# Nanobody design against a Poribacteria DUF503 protein

The target was a DUF503 domain-containing protein from a Poribacteria bacterium, possibly a single domain of it.

Target sequence: MVVGICTLYLVLPSGSSLKEKRQVVNSIRDRIKSRYNVSIAEVDNHNSIRQITIGIACVSNSLGHARKIMSNIIEFVGQNYIYETFDYEVEII

Starting nanobody, numbered sequentially along the chain: QVQLQESGGGLVQPGGSLRLSCAASGSDVNFNQMGWYRQPPGKQREWVATIVDIVGPKYADSVKGRFAISRDNAKNTVYLQMNDLKPEDTAVYYCNAVKNNEQSWGQGTQVTVSS

Predicted structure:
């Protein structure tokens, strides 16, 4: 049994509002949860207008499967949302 | 420590082209993303373009269709091809890299577009 952990870090373009940031967070959470069997939440920077920090976890029987799920999620978010910066960390334990 | 060094700035006439380069050196240059910002005279630094390894490029609306960001991972270098340059593109251009939720910045290179 392995646990995949992914942290996403986005910085939204300048001029964003807290309302727009929360809409982005809600959209990411809802769309990832509907497509992937993962736990997902905003885990830091809740009051930041521009910074989004999202934690994602999955349980799997293989390291390769866990990495593929996280890579698919990173690619999905990176392609479907607007940002100035986008960074990520993946750990399999 | 990571160091970023920009090059390729200069003086160009409107409608001209320049290619900026930014070489990364140091102990950990495996960045998930690199990018370009610019600071026009008397204004705040503004985002220009970002390239994310597994996603590809993103651009500010003001430069879409005119600028192209690319990356050579073997050389740890990011490029900004700037075409159809306008006086409004005059700025100091800064290279940026992000790893472990930390940003690294270059010293900047001056681009001047003047008729």
């Amino acid at each position: 049994m392995v646990v995949g952990i992914c942290t996403l870090y986005l910085v939204l373009p300048s001029g964003s509002s807290l309302k727009e940031k929360r809409q982005v967070v809600n959209s990411i959470r809802d769309r990832i949860k509907s497509r992937y069997n993962v736990s997902i939440a905003e885990v830091d920077n809740h009051n930041s207008i521009r910074q989004i920090t999202i934690g994602i976890a999955c349980v799997s029987n293989s390291l390769g499967h866990a990495r593929k799920i996280m890579s698919n999620i990173i690619e999905f978010v990176g392609q479907n949302y607007i940002y100035e910066t986008f960074d990520y960390e993946v750990e399999i334990i | 420590q990571v160091q970023l060094q920009e090059s390729g700035g200069g003086l160009v006439q409107p409608g001209g082209s320049l290619r900026l380069s930014c070489a990364a050196s140091g102990s950990d240059v495996n960045f998930n993303q690199m990018g370009w910002y610019r600071q026009p005279p008397g204004k705040q630094r503004e985002w220009v373009a970002t390239i994310v390894d597994i996603v590809g490029p993103k651009y500010a609306d003001s430069v879409k269709g005119r600028f192209a960001i690319s990356r050579d991972n073997a050389k740890n270098t990011v490029y900004l091809q700037m075409n159809d340059l306008k006086p409004e593109d005059t700025a100091v251009y800064y290279c940026n890299a992000v790893k472990n939720n930390e940003q690294s910045w270059g010293q900047g290179t001056q681009v001047t577009v003047s008729s």

All structures and changes in binding described here came from computation, and none was measured.

## The base of CDR3 and the CDR2 loop

According to the prediction, the N96Y variant bound the target far worse than the starting design. The binder's Asn96, at the base of CDR3, had only grazed target Thr85, and with tyrosine there no reliable pose emerged. The ring may have been too bulky for the space, but the contacts did not establish a cause.

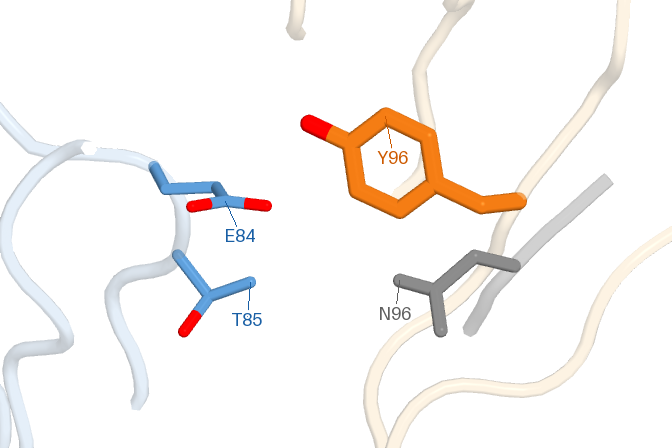
N96Y near target Glu84 and Thr85, with the old side chain gray, the new one orange and target residues blue. Throughout, dashed lines are the polar contacts of just the one model drawn; the text follows the consensus of the predictions, so the two can differ.

With I54M, engagement with the target likely intensified. In CDR2, Ile54 had rested against Ile74 and Glu75 of the target's helix. Methionine kept both and also reached Ser71 and the strand residue Tyr88, suggesting that a longer, flexible nonpolar chain could better span the space between helix and strand. This variant became the incumbent, the best design so far.

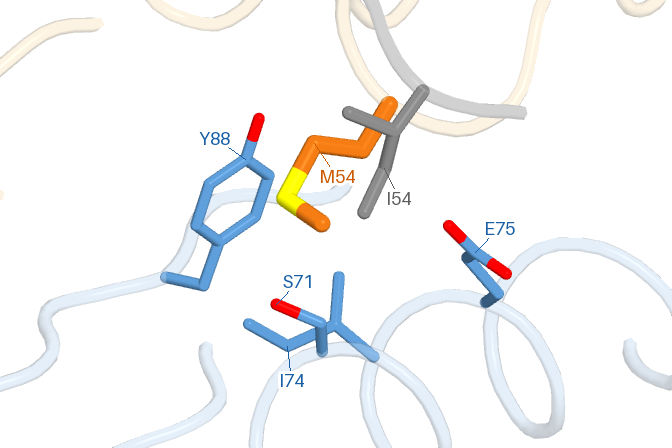
I54M beside target Ser71, Ile74, Glu75 and Tyr88.

When V52F+K58F was introduced into the incumbent, predicted binding was greatly weakened. The binder's Val52 had leaned on target Phe86, while Lys58 had touched target Tyr83 and hydrogen-bonded to the backbone of Gly78, Gln79 and Tyr81. The variant could not be placed with confidence. Crowding at position 52 or the loss of lysine's hydrogen bond donor could each have been responsible.

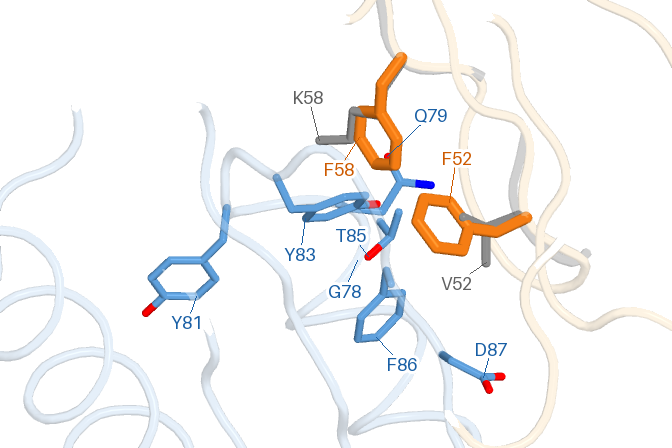
V52F+K58F laid onto the earlier design's pose, near target Gly78, Gln79, Tyr81, Tyr83 and Phe86.

For M54Y+V55D, the computed verdict was strongly unfavorable. Met54 had bridged the target's helix and Tyr88, and its CDR2 neighbor Val55 had covered target Gly78, Gln79 and Phe86. No dependable complex was found. A rigid ring may have fitted poorly, and a carboxylate would be costly to bury beside Phe86, but the two effects could not be separated.

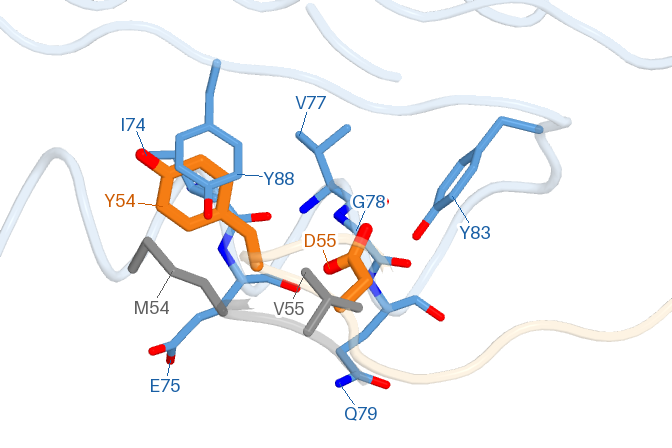
M54Y+V55D laid onto the earlier design's pose, near target Ile74, Glu75, Gly78, Gln79 and Tyr88.

## Along the target strand from Glu84 to Glu89

The V98I+N101R variant was predicted to bind worse than the incumbent. In CDR3, Ile98 kept valine's contact with target Thr85 but lost Asp87. Arg101 merely reproduced asparagine's contact with target Tyr9 and its backbone hydrogen bond to Asp87.

Elsewhere, the binder's Asn32 and Trp47 lost hydrogen bonds to the target backbone at Tyr88 and Glu84, respectively, and Met54 left Ser71, although Trp47 gained Tyr83. The larger side chains may have shifted the fit without adding anything useful themselves.

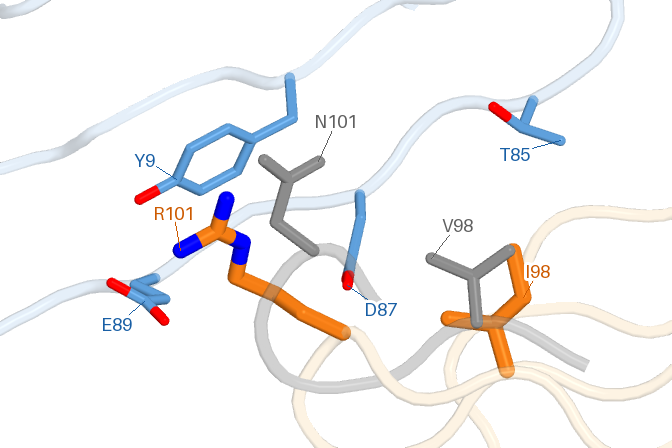
V98I+N101R beside target Tyr9, Thr85, Asp87 and Glu89.

With N32S, engagement likely faded sharply. Asn32 in CDR1 had lain against target Tyr88 and hydrogen-bonded to both its backbone and Asp87. The serine variant had no trustworthy pose, perhaps because a short hydroxyl could not match the reach of an amide that both donates and accepts hydrogen bonds.

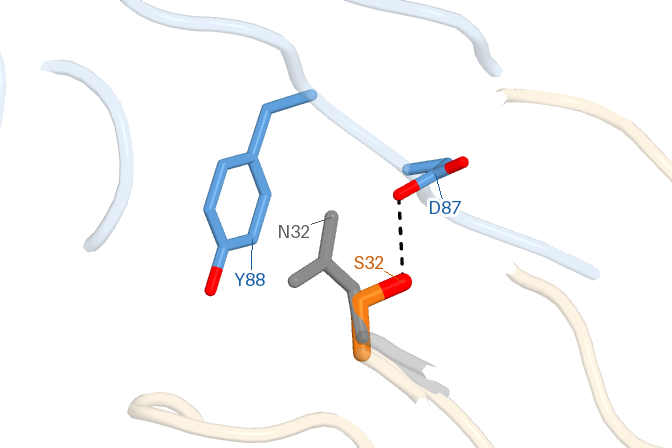
N32S beside target Asp87 and Tyr88.

Introducing Q33N improved the modelled binding. The binder's Gln33 had touched target Thr85 and hydrogen-bonded to the backbone of Phe86. Asparagine preserved both interactions and also nestled against Phe86, while the binder's Asp53 gained a backbone hydrogen bond to target Tyr88. The shorter amide plausibly allowed a closer fit along the strand. Q33N joined I54M in the incumbent.

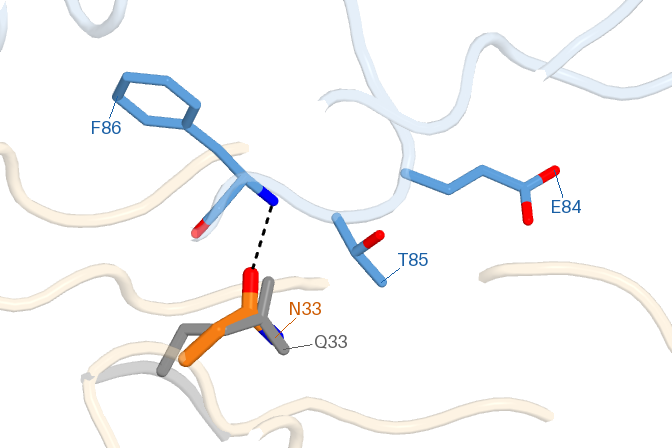
Q33N beside target Glu84, Thr85 and Phe86.

The predicted verdict on N32V+K58N was strongly unfavorable. The binder's Val32 still touched target Tyr88 but could make none of asparagine's hydrogen bonds. In CDR2, Asn58 stayed against target Tyr83 and bonded to its backbone, giving up lysine's bonds to the backbone of Gly78 and Tyr81. An added contact between the binder's Trp47 and Tyr83 did not compensate. Both sites had lost polar links, so neither could be singled out.

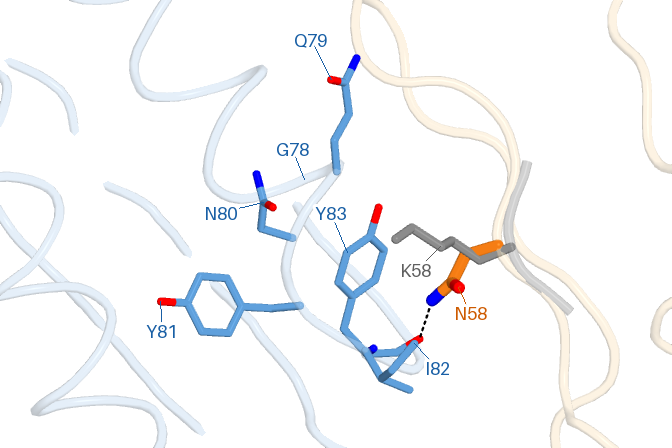
K58N, one substitution of the pair, beside the target stretch from Gly78 to Tyr83.

According to the prediction, N32Y bound far worse than the incumbent. Tyrosine replaced the CDR1 amide that had bonded to target Asp87 and Tyr88, and the complex could no longer be modelled with confidence. Taken with the serine result, this suggested that the site depended on asparagine's particular size and hydrogen-bonding geometry.

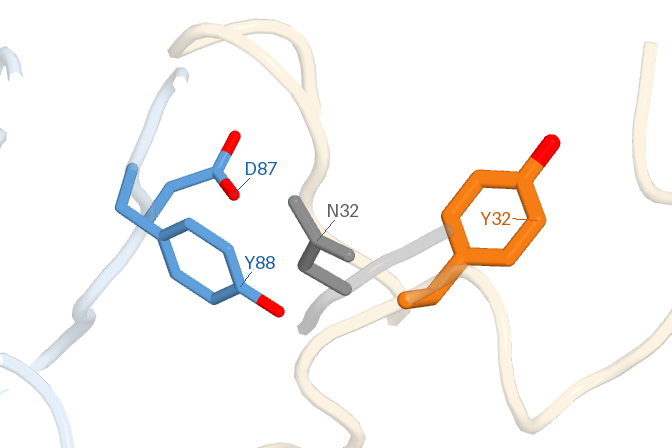
N32Y beside target Asp87 and Tyr88.

With N100P, engagement likely fell away steeply. Asn100 in CDR3 had used its backbone to hydrogen-bond to target Asp87. Proline touched target Tyr9 and Glu89 but lost that bond. The binder's Val98 also lost Asp87, and Asn101 let go of both Tyr9 and Asp87. Proline has no backbone NH and restricts the chain's shape, which probably disturbed this whole stretch of the loop.

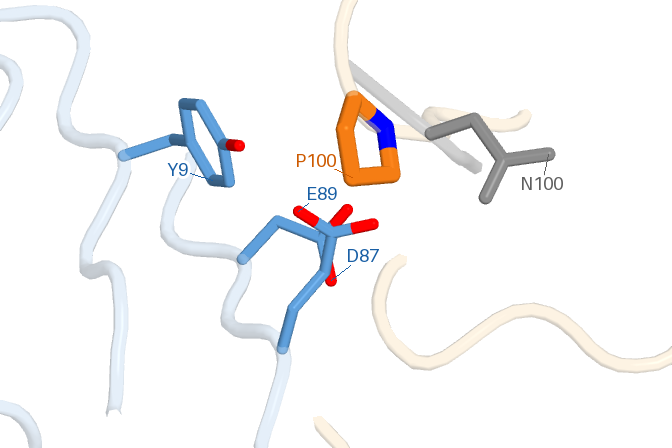
N100P beside target Tyr9, Asp87 and Glu89.

When T50R was introduced, computed binding was severely weakened. Thr50 in CDR2 had hydrogen-bonded to the backbone of target Glu84, and the arginine variant yielded no credible pose. A positive charge might seem suited to a neighboring glutamate, but so long a side chain probably had no room where threonine had met the main chain.

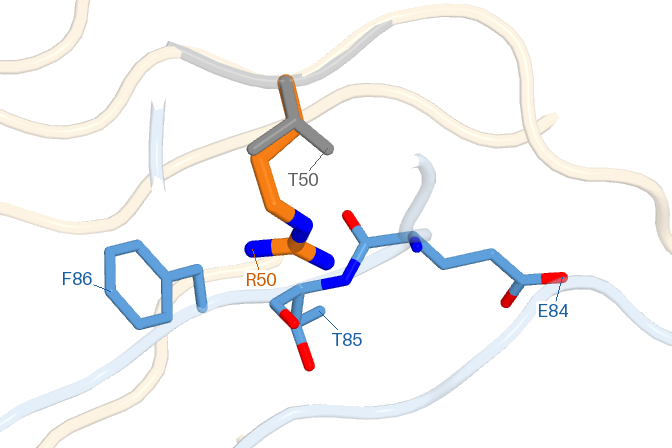
T50R laid onto the earlier design's pose, near target Glu84, Thr85 and Phe86.

## CDR3 against the target's sheet

For N100R+N101L, the predicted verdict was favorable. The binder's Arg100 kept the backbone hydrogen bond to target Asp87, lay against Tyr9 and Glu89, hydrogen-bonded to Tyr9 and formed a salt bridge with Glu89. Leu101 gave up asparagine's backbone bond to Asp87 but extended its contact from Tyr9 to target Val11 and Gln51.

Farther away, the binder's Val55 reached Ile74, Lys58 bonded to Tyr83 and Gln103 met Thr85. Meanwhile, its Asn33 lost packing against Thr85 and Phe86, and Tyr37 lost a hydrogen bond to Glu84. Charge pairing and wider nonpolar coverage could both have helped, and the substitutions were carried forward together in the new incumbent.

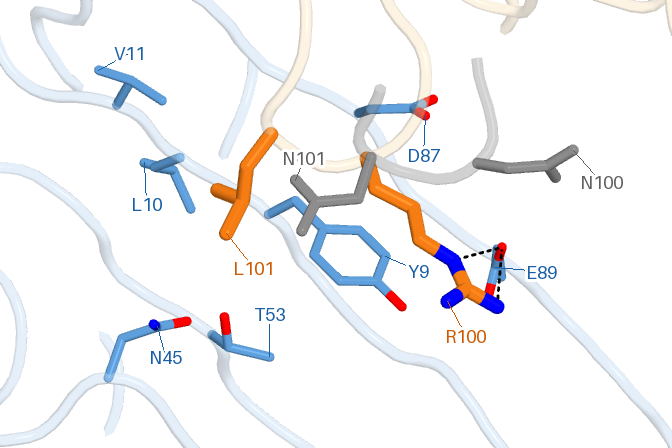
N100R+N101L beside target Tyr9, Val11, Asp87 and Glu89.

The R100L+L101V variant was predicted to bind worse than this incumbent. The binder's Leu100 retained the packing against target Tyr9 and Glu89 and the backbone bond to Asp87, but lacked the salt bridge and the hydrogen bond to Tyr9. Val101 touched the same target residues as leucine. The missing polar interactions were the more visible explanation, though the smaller valine could also have contributed.

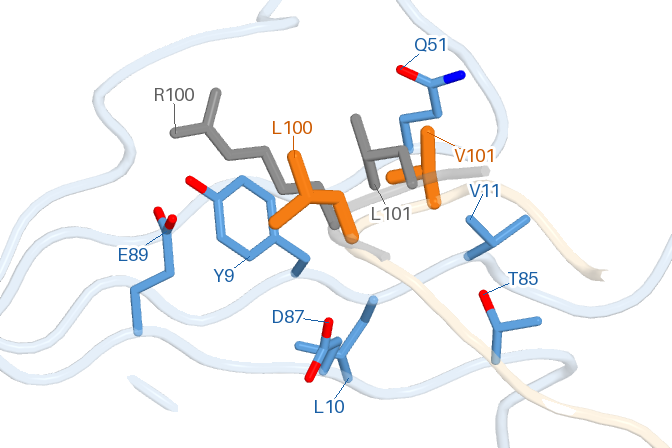
R100L+L101V beside target Tyr9, Val11, Gln51, Asp87 and Glu89.

With Q103L, engagement likely faded. Gln103 in CDR3 had touched target Thr85 and hydrogen-bonded to Glu84. Leucine kept only the Thr85 contact, suggesting that the carboxylate was better served by a polar partner.

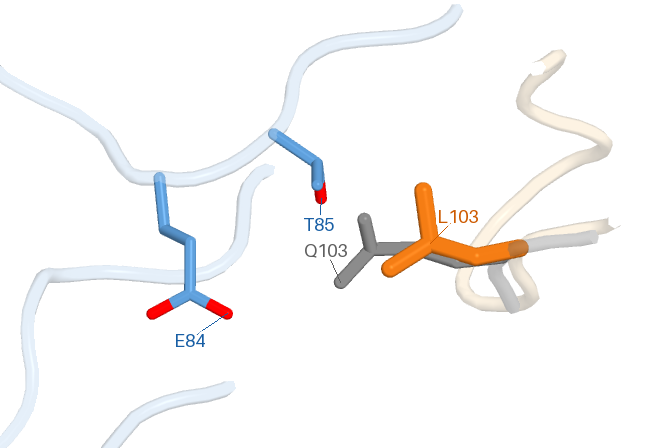
Q103L beside target Glu84 and Thr85.

## CDR2 and CDR3 across the helix and sheet

Introducing V52P+L101F greatly weakened predicted binding. The binder's Pro52 lost valine's contact with target Phe86 and only brushed Tyr88. Phe101 kept leucine's partners and spread onto target Leu10, Asn45 and Ile52.

CDR2 appeared to shift: Met54 gained target Val90 and a backbone bond to Tyr88, while Val55 lost Gly78 and gained Ser71. The binder's Asn32 also lost hydrogen bonds to Asp87 and Tyr88. Proline may have distorted the loop, but phenylalanine was never tested alone, so the value of its broader footprint remained unknown.

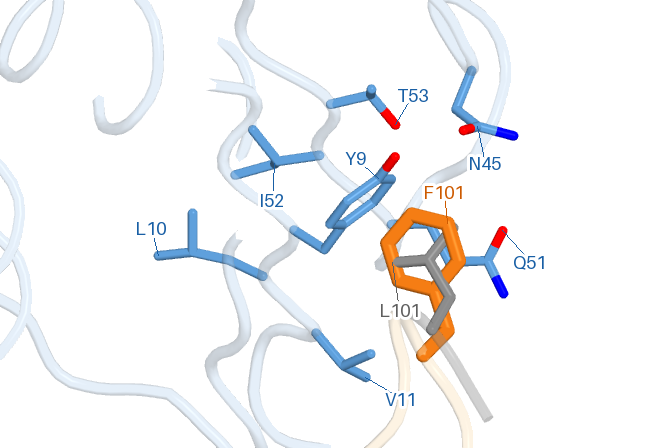
L101F, one substitution of the pair, beside target Tyr9, Leu10, Val11, Asn45, Gln51 and Ile52.

The computed verdict on V55Q was unfavorable. The binder's Val55 had fitted against target Ile74, Gly78 and Phe86, with a backbone hydrogen bond to Gln79. Glutamine stayed against Gly78 and Phe86 and bonded to Tyr83 and the backbone of Ile74. However, the Ile74 packing and the Gln79 bond disappeared, as did the bond from the binder's Asp53 to Tyr88. This largely nonpolar site seemed to prefer compact packing to new hydrogen bonds.

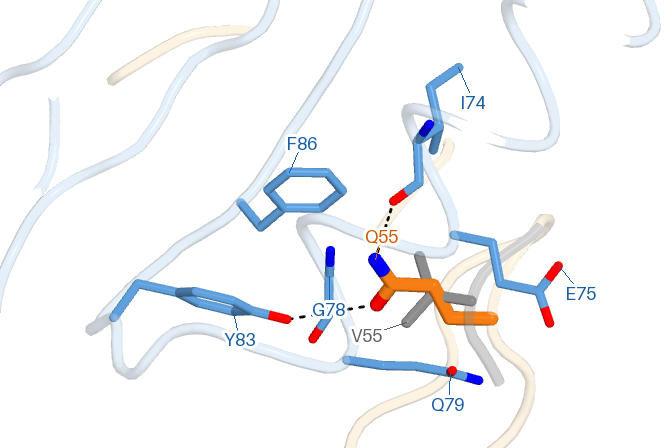
V55Q beside target Ile74, Gly78, Gln79, Tyr83 and Phe86.

According to the prediction, D53N bound about as well as the incumbent, which was retained. Aspartate and asparagine at this CDR2 position made the same backbone hydrogen bond to target Tyr88. Because the interaction used the binder's main chain, the side chain's charge apparently mattered little.

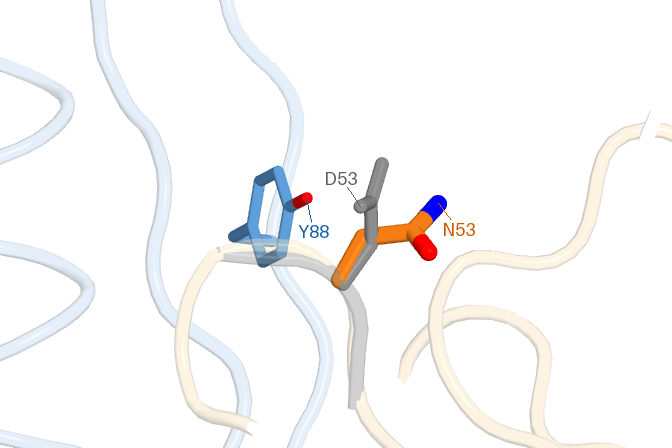
D53N beside target Tyr88.

With L101E, engagement likely diminished. The binder's Glu101 kept target Tyr9 and hydrogen-bonded to Asn45 and Thr53, but lost Val11 and Gln51 and came close to the like-charged Asp44. Elsewhere, the binder's Asn33 and Tyr37 recovered the contacts lost with N100R+N101L, while those gained by Val55, Lys58 and Gln103 vanished. Repulsion and reduced nonpolar coverage probably outweighed the new hydrogen bonds.

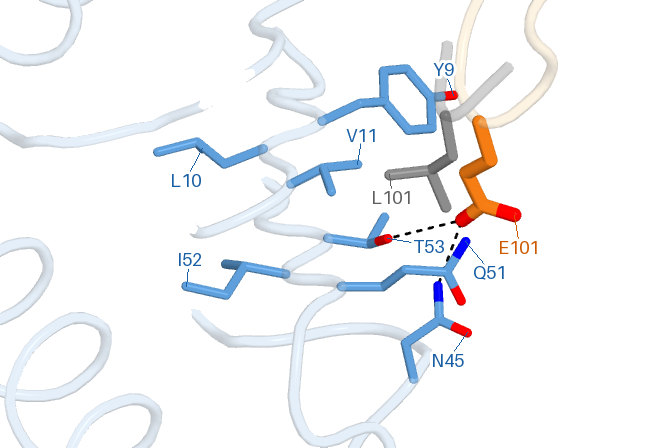
L101E beside target Tyr9, Val11, Asn45, Gln51 and Thr53.

## The complex and the target's preferences

The best design carried Q33N+I54M+N100R+N101L. It was predicted to bind far better than the starting nanobody, and its interface was modelled with confidence.

Final sequence: QVQLQESGGGLVQPGGSLRLSCAASGSDVNFNNMGWYRQPPGKQREWVATIVDMVGPKYADSVKGRFAISRDNAKNTVYLQMNDLKPEDTAVYYCNAVKRLEQSWGQGTQVTVSS

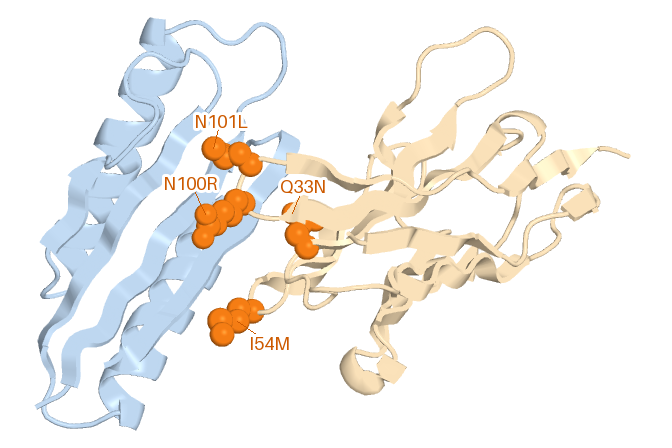
The whole final complex, with the target pale blue, the binder pale orange and side chains that differ from the start as orange spheres.

Along the target strand from Glu84 to Glu89, the predictions favored well-placed polar groups on the binder. These were Asn32 for Asp87 and Tyr88, the short amide of Asn33 for the Phe86 backbone, and Gln103 for Glu84. Position 53 contributed through its backbone and accepted either aspartate or asparagine.

Between that strand and the helix, they favored a flexible Met54 and a compact, nonpolar Val55 in CDR2. Val52 against target Phe86 and Lys58 near Gly78 and Tyr83 also looked worth keeping, although both were changed only in paired substitutions. On the sheet, the preferred CDR3 combination was Arg100, engaging target Tyr9 and Glu89, with Leu101 covering Tyr9, Val11 and Gln51.

The predictions argued against replacing the binder's Asn32, adding bulk at 50 or 96, putting proline at 100, making 55 polar or 103 nonpolar, and placing an acid at 101 near target Asp44.